The target is acyl-ACP:UDP-N-acetylglucosamine O-acyltransferase from Enterobacterales.

Target sequence: MIDKSAFIHPTAIVEDGAVIGANAHIGPFCIVGPQVEIGEGTVLKSHVVVNGQTKIGRDNEIYQLPPSVK

Starting nanobody, numbered sequentially along the chain: QVQLVESGGGSVQPGGSLRLSCVVSGYTSGIKAMGWFRQVPGKGLEWVSGIRVSNGNTYYADSVKGRFTISQDNAKNTVYLQMNSLKPEDTAMYYCAALRLRISDDDYSMYWGKGTQVTVSS

This is the structural model for those sequences.
């Protein structure tokens, strides 16, 4: 269930079954799996992958670490 | 497996232009988005631009709107980034990325190219 006030960038994937709270922001190239819950106001910046049975609370700011450079 | 090969990087003066190419190969069924990221030394990876594959719509970070244009050629499995009016702050390693739908229940795949360097200096 995705709250109507949440923003999901068109390049993100939010799988059926995910729960997205009010005013959450799912940035570009993010993946949110079907058993994931994203709390109110939480921001996934970009290229964040959240999978598994994961619940992220309210008002967090989540970013993925950069890939290793050789 | 999805493989991404970037090309087109190089050195240019401020105000110049470059066109990056990203050739996509392998098992491309299920790709939902293609795009470009960049990494400036001393900073994290920054999203630059992307295409939603289902409809071809394009999207840009505020810092590049009006200067950069992403496009695709589906017949060639290639994504381009036209970079105009380049500034020294655009200097970065540019990575092509593909966001792919799961092949199995426990696999989400984001694929990255090796990167192509863009250097803008006088």
């Amino acid at each position: 269930m995705i709250d109507k006030s949440a923003f999901i960038h068109p390049t993100a994937i939010v799988e059926d079954g995910a729960v997205i709270g009010a005013n959450a922001h799912i940035g570009p190239f993010c993946i949110v799996g079907p058993q994931v819950e994203i709390g109110e106001g939480t921001v996934l910046k970009s290229h964040v992958v959240v999978n598994g049975q994961t619940k992220i609370g309210r008002d967090n700011e989540i970013y993925q670490l950069p890939p290793s450079v050789k | 497996q999805v493989q991404l090969v970037e090309s087109g990087g190089g050195s240019v003066q401020p105000g110049g232009s470059l066109r990056l190419s990203c050739v996509v190969s392998g098992y491309t069924s299920g790709i939902k988005a293609m795009g470009w990221f960049r990494q400036v030394p001393g900073k994290g990876l920054e999203w630059v631009s992307g295409i939603r594959v289902s409809n071809g719509n394009t999207y840009y970070a505020d810092s590049v709107k009006g200067r950069f244009t992403i496009s695709q050629d589906n017949a060639k499995n290639t994504v381009y980034l036209q970079m105009n009016s380049l500034k020294p702050e655009d200097t970065a390693m540019y990575y092509c990325a593909a966001l792919r739908l799961r092949i199995s229940d426990d696999d989400y795949s984001m694929y990255w190219g090796k990167g192509t360097q863009v250097t803008v200096s006088s």

All structures and outcomes below are computed predictions, and none has been tested experimentally.

Once L99I and D107R are made in the binder's CDR3, the predicted interaction with the target is strengthened. Ile99 packs against target Ile13, Phe29 and Ile31, as leucine did, while Arg107 grazes target Asn51 where aspartate had no stable contact. Binder Lys32 and Ala33 lose some packing, so the contacts do not readily explain the gain. This candidate becomes the baseline, the design on which further substitutions are made.

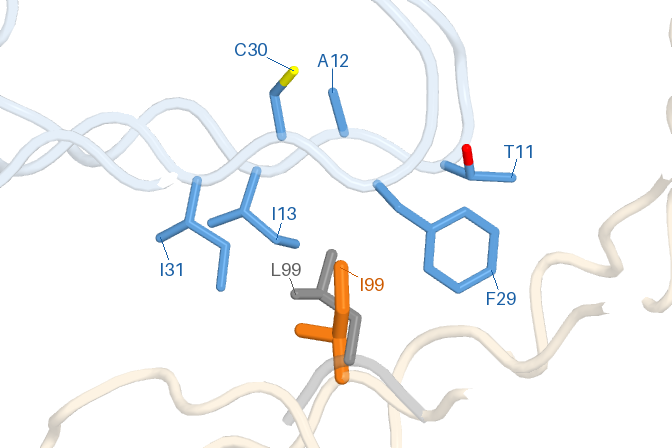
L99I is shown with the old side chain in gray, the new one in orange, and target residues including Ile13, Phe29 and Ile31 in blue. These views use one predicted model apiece and draw its polar contacts as dashes; a bond that most other predictions lack is treated as absent in the text.

For the Y59R/S109N variant, predicted affinity falls sharply relative to the baseline. In CDR2, Tyr59 lies against target His9, Pro10 and Thr11, and arginine gives up the His9 contact. In CDR3, Asn109 loses serine's light touch on target Ile31, and Ile99 leaves target Ile13. New hydrogen bonds from binder Tyr108 apparently cannot offset the lost packing, and neither substitution is kept.

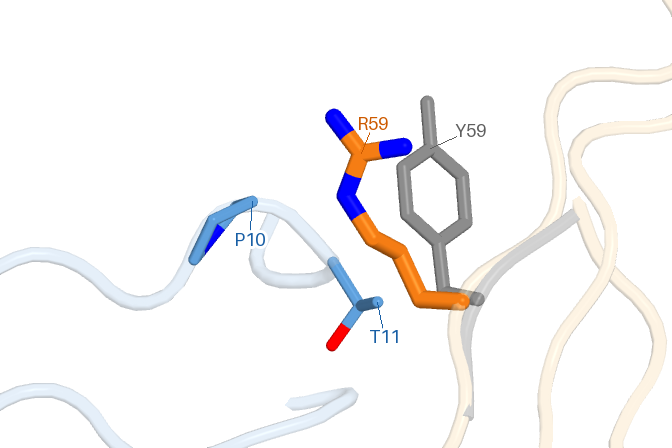
Y59R is shown near target Pro10 and Thr11, with the old binder laid onto the new pose.

The Y59L/Y108R variant underperforms the baseline in predicted binding. In CDR3, Arg108 forms a salt bridge with target Glu15 and a hydrogen bond to Asn51, but lacks tyrosine's packing on Ile13. Binder Leu59 no longer reaches target Thr11. The surface covered by the two rings may be worth more than the added polar contacts, and the baseline stands.

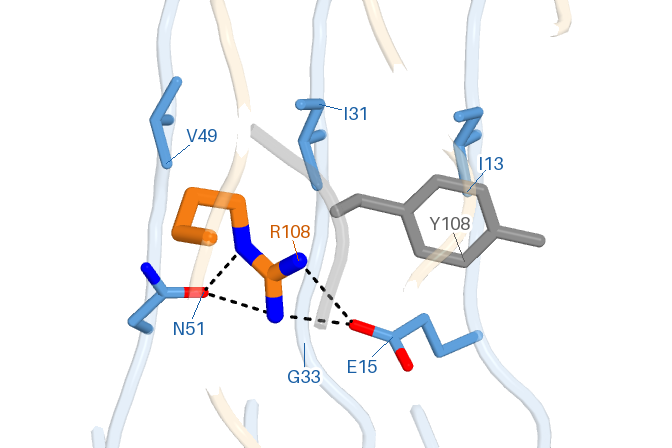
Y108R is shown with target Ile13, Glu15, Ile31 and Asn51.

With M34Y in CDR1 and I51Y in CDR2, the binder is predicted to underperform the baseline. Tyr34 only brushes target Phe29, as methionine did, and Tyr51 loses isoleucine's marginal contact with target Thr11. These small differences do not explain the decline, and the pair is dropped.

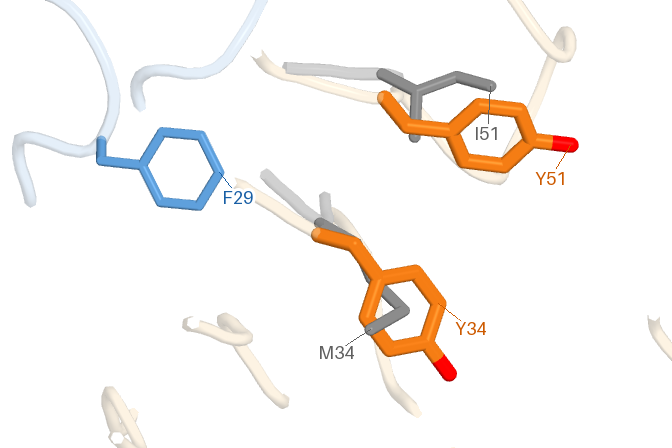
M34Y and I51Y are shown with target Phe29.

For M34I, G35R, R107S and Y108S together, the prediction is greatly reduced binding. The candidate cannot be placed reliably on the target and is discarded. In the baseline, CDR1 Gly35 sits at the edge of target Phe29, where arginine may not fit, and Tyr108 covers target Ile13, Glu15 and Ile31, which serine is unlikely to do.

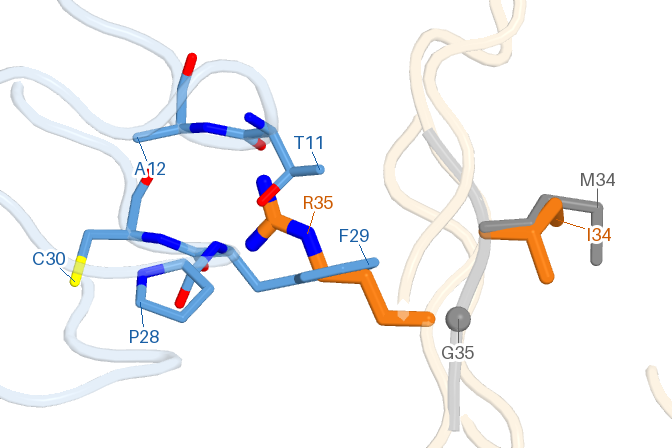
G35R and M34I are shown near target Thr11, Pro28 and Phe29, with the variant laid onto the earlier design's pose.

Once A33V and M34T are made in CDR1, the modelled interaction is strengthened. Val33 keeps alanine's contact with target Phe29 and also reaches Thr11, whereas Thr34 remains as peripheral as methionine. The small branched valine plausibly fills a gap, although its effect is not isolated. Both substitutions enter the baseline.

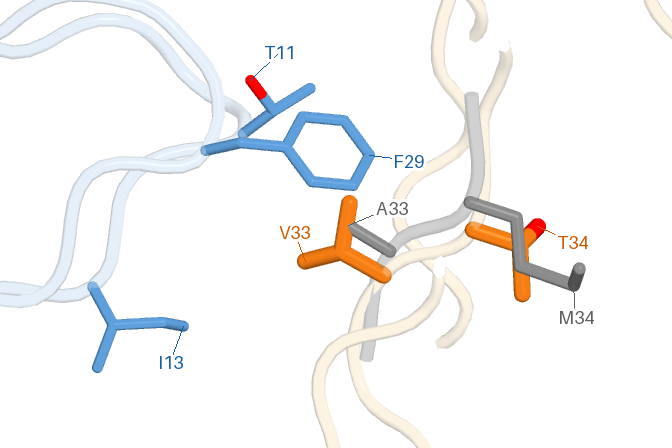
A33V and M34T are shown with target Thr11, Ile13 and Phe29.

For the S109E/M110L variant, predicted affinity stays level with the baseline. In CDR3, Leu110 retains methionine's packing on target His47 and exchanges Ile31 for Val49, while binder Glu109 only skims target Ile31. One hydrophobic contact appears to stand in for another, and the pair is not adopted here.

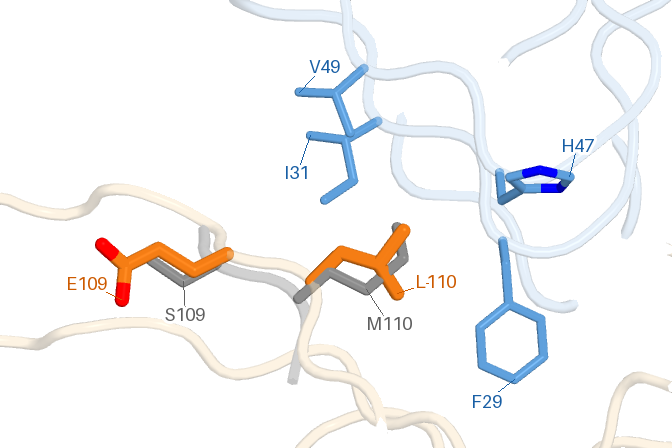
M110L and S109E are shown with target Ile31, His47 and Val49.

The G35F/G50L variant falls far short of the baseline in predicted binding. It has no dependable pose and is set aside. Gly35 in CDR1 and Gly50 in CDR2 both border target Phe29 in the baseline, so bulky side chains may take up space that this ring needs.

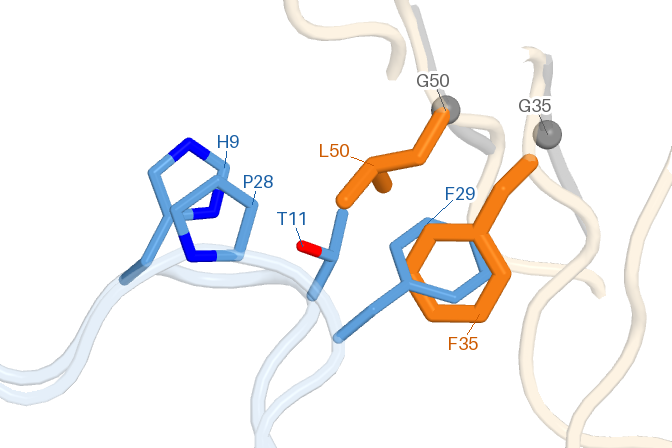
G50L and G35F are shown near target Thr11 and Phe29, with the variant laid onto the earlier design's pose.

With I99L and Y108F in place, the binder is predicted to underperform the baseline. Leu99 holds target Phe29 and Ile31 but loses Ile13, while Phe108 keeps tyrosine's packing partners. Binder Arg52 and Met110 also lose packing, although Arg107 gains polar contacts with target Glu15 and Asn51. Isoleucine's branching may suit this hydrophobic patch better, and the baseline is unchanged.

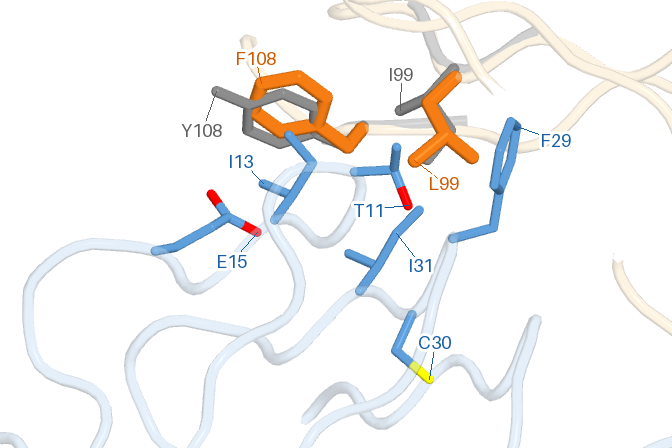
I99L and Y108F are shown with target Ile13, Glu15, Phe29 and Ile31.

For V33L, R52S, A97V and Y108F together, the prediction is reduced binding. Leu33 adds contact with target Ile13, and Val97 and Phe108 in CDR3 keep their predecessors' partners. In CDR2, however, Ser52 loses both arginine's packing on target Pro10 and its hydrogen bond to that residue's backbone, and Tyr59 leaves target His9. A looser hold on this loop may explain the decline, and the candidate is dropped.

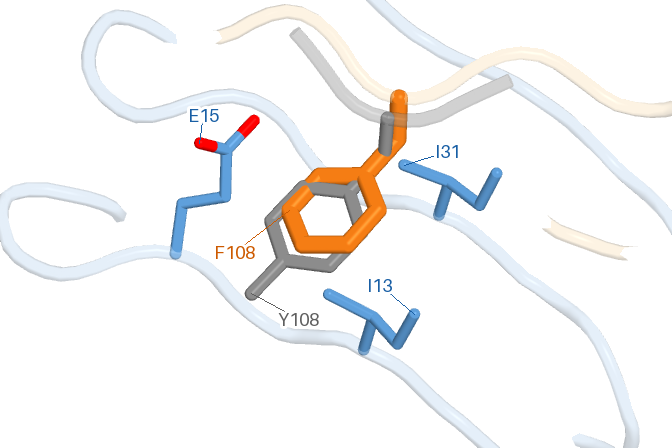
Y108F is shown with target Ile13, Glu15 and Ile31.

Once G50R and R52S are made in CDR2, the predicted interaction is severely undermined. Arg50 packs against target Thr11 and Phe29, which glycine only grazed, and hydrogen bonds to the Thr11 backbone. Yet the binder shifts: Ser52 misses target Pro10, and binder Val33, Tyr59 and Met110 all lose packing. The long side chain at position 50 may push its neighbours out of place. Neither substitution is kept.

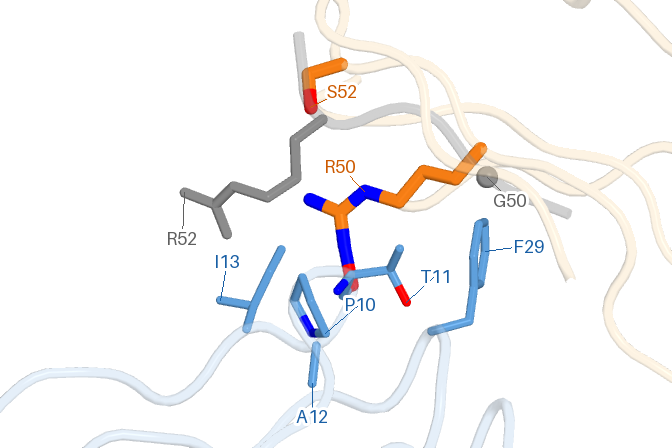
G50R and R52S are shown with target Pro10, Thr11 and Phe29.

For the V33H/I99A/L101Y/Y108P variant, computed affinity falls relative to the baseline. His33 adds hydrogen bonds to the backbone of target Pro10 and Thr11, but Ala99 loses target Ile13 and Ile31. Pro108 makes none of tyrosine's contacts here, and Tyr101 gains only a faint touch on target Ile13. Uncovering the two target isoleucines probably outweighs the new bonds, and the baseline stands.

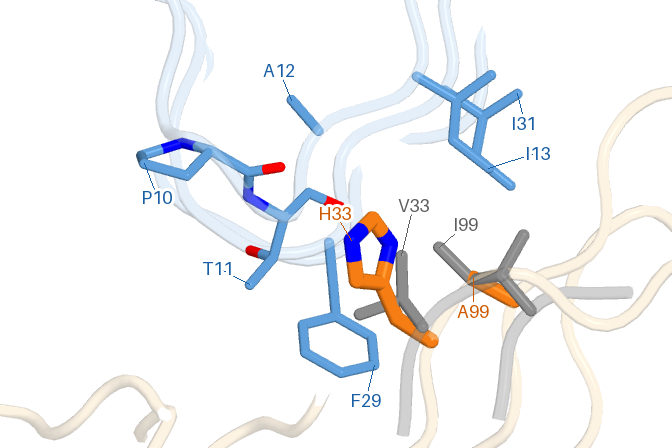
V33H and I99A are shown with target Pro10, Thr11, Ile13, Phe29 and Ile31.

The R52I/Y108L variant's predicted binding parallels the baseline. Ile52 trades arginine's contacts with target Pro10 for packing on Thr11, and Leu108 covers target Ile13, Glu15 and Ile31 as tyrosine did. This suggests that neither the hydrogen bond at position 52 nor the aromatic ring at 108 is essential when other packing replaces it. The pair is not carried forward.

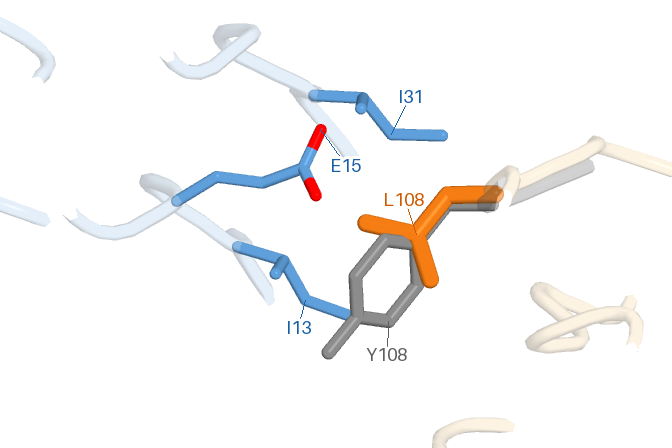
Y108L is shown with target Ile13, Glu15 and Ile31.

With T34E, G50P, A97G and I99L in place, the binder is predicted to fall far below the baseline. No trustworthy pose emerges, and the candidate is discarded. All four positions adjoin target Phe29 in the baseline, so the added charge, the rigid proline or the loss of the Ala97 methyl group could each disturb the fit around that ring.

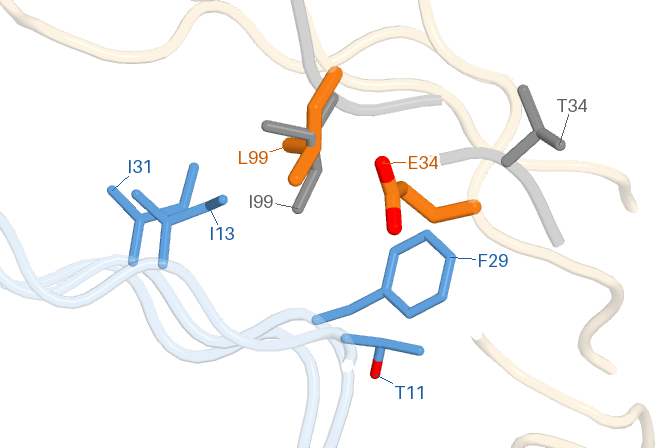
I99L and T34E are shown near target Ile13, Phe29 and Ile31, with the variant laid onto the earlier design's pose.

For G50I, A97L, Y108N and M110W together, the prediction is much weaker binding. The pose is too uncertain to assign contacts. Judging from the baseline, Ile50 and Leu97 may crowd target Phe29, Asn108 offers less nonpolar surface to target Ile13 and Ile31, and Trp110 adds bulk beside target His47. None is kept.

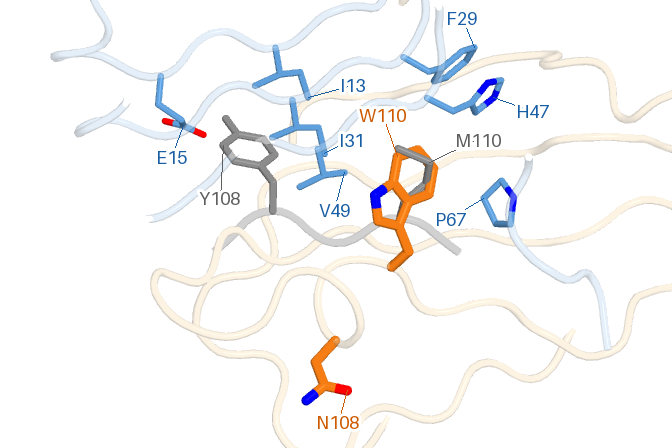
M110W and Y108N are shown with target Ile13, Glu15, Ile31 and His47.

Once N57D, Y108P, S109E and M110L are made, the predicted interaction is strengthened. Pro108 takes over tyrosine's packing on target Ile13, Glu15 and Ile31, which it did not do in the candidate carrying Ala99. Neighbouring Arg107 gains a salt bridge with target Glu15 and packs against Glu15 and Pro34. Binder Asp57 in CDR2, like asparagine, makes no stable contact, Glu109 grazes target Ile31, and Leu110 keeps target His47 but loses Ile31. Because S109E and M110L were neutral as a pair, proline may be helping to position the loop, though N57D or a combined effect cannot be excluded. All four enter the baseline.

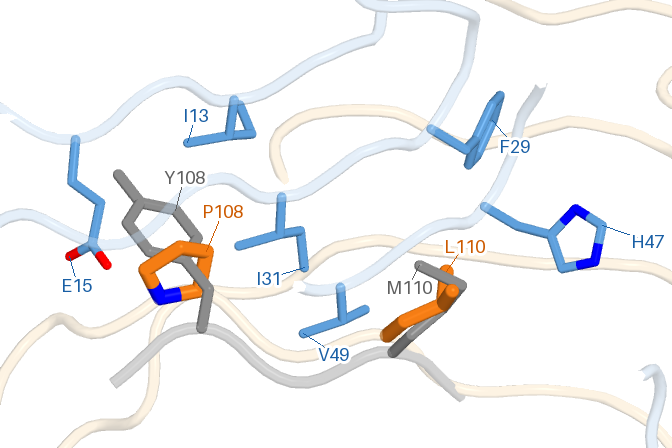
Y108P and M110L are shown with target Ile13, Glu15, Ile31 and His47.

For the S29A/K32R variant, expected affinity stays level with the baseline. In CDR1, Arg32 rests on target Ile13, which lysine only brushed, while position 29 has no lasting contact before or after. The added packing appears to count for little, and the pair is not adopted.

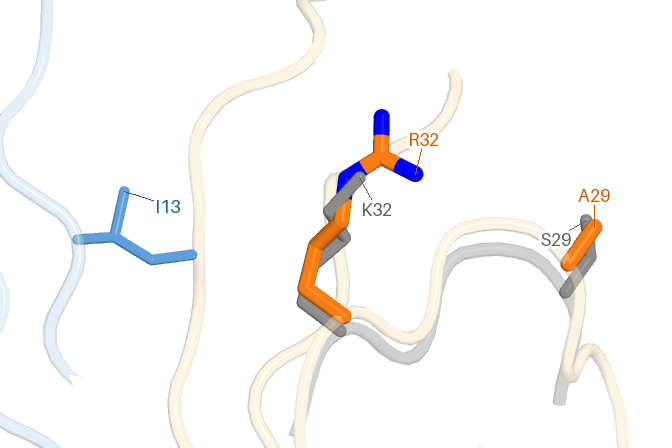
K32R and S29A are shown with target Ile13.

The I99A/P108D variant underperforms the baseline in modelled binding. Ala99 scarcely reaches target Ile13, Phe29 and Ile31, Asp108 loses proline's packing, and Arg107 loses its salt bridge with target Glu15. Reduced hydrophobic cover and repulsion between the aspartate and Glu15 are both plausible causes. Neither substitution is kept.

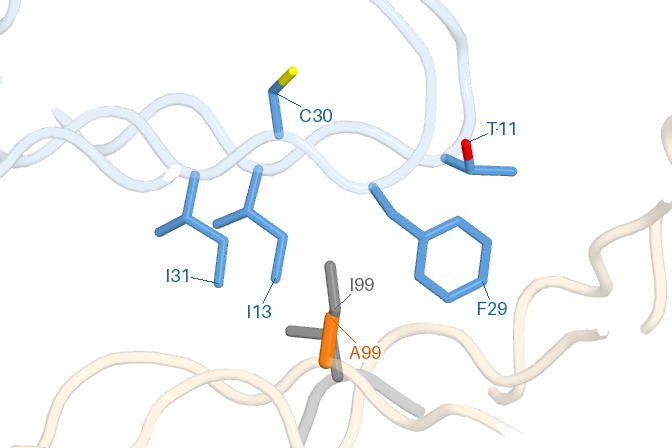
I99A is shown with target Ile13, Phe29 and Ile31.

The best design overall carries A33V, M34T, N57D, L99I, D107R, Y108P, S109E and M110L. Its predicted binding is far better than that of the starting nanobody, and its interface is modelled with moderate confidence.

Final sequence: QVQLVESGGGSVQPGGSLRLSCVVSGYTSGIKVTGWFRQVPGKGLEWVSGIRVSNGDTYYADSVKGRFTISQDNAKNTVYLQMNSLKPEDTAMYYCAAIRLRISDDRPELYWGKGTQVTVSS

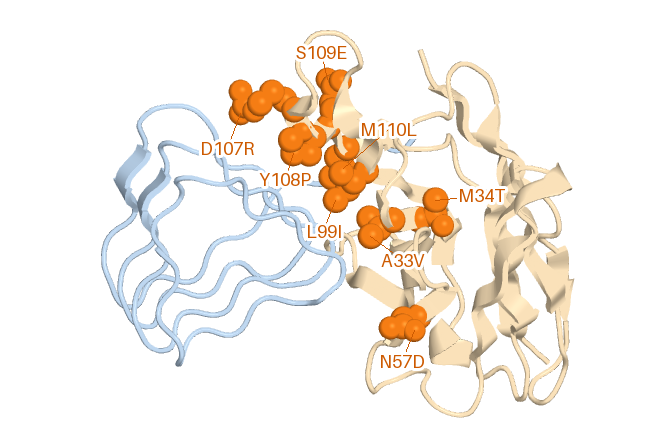
The final complex is shown with the target in pale blue, the binder in pale orange, and side chains that differ from the start as orange spheres.

The predictions favor a binder that covers target Ile13, Phe29 and Ile31 with closely fitting nonpolar side chains: Val33, Ala97, Ile99 and a residue able to pack at position 108, where tyrosine, leucine or, in a suitable loop, proline can serve. Around this patch, they favor a positive Arg107 facing target Glu15, an aromatic Tyr59 spanning target His9 to Thr11, and a side chain at position 52 large enough to reach target Pro10 or Thr11. Framework Phe37 and Trp47 pack against target Phe29, while binder Phe37, Leu45, Leu110 and Trp112 supply hydrophobic contact with target His47.

Although the evidence comes from combined substitutions, the predictions argue against replacing binder Gly35 or Gly50, since every candidate that does so fares far worse. They also disfavor shrinking Ile99 to alanine or Arg52 to serine, replacing Tyr59, and placing small polar or charged residues at position 108. New hydrogen bonds gained at the cost of existing packing are generally a poor trade in these models.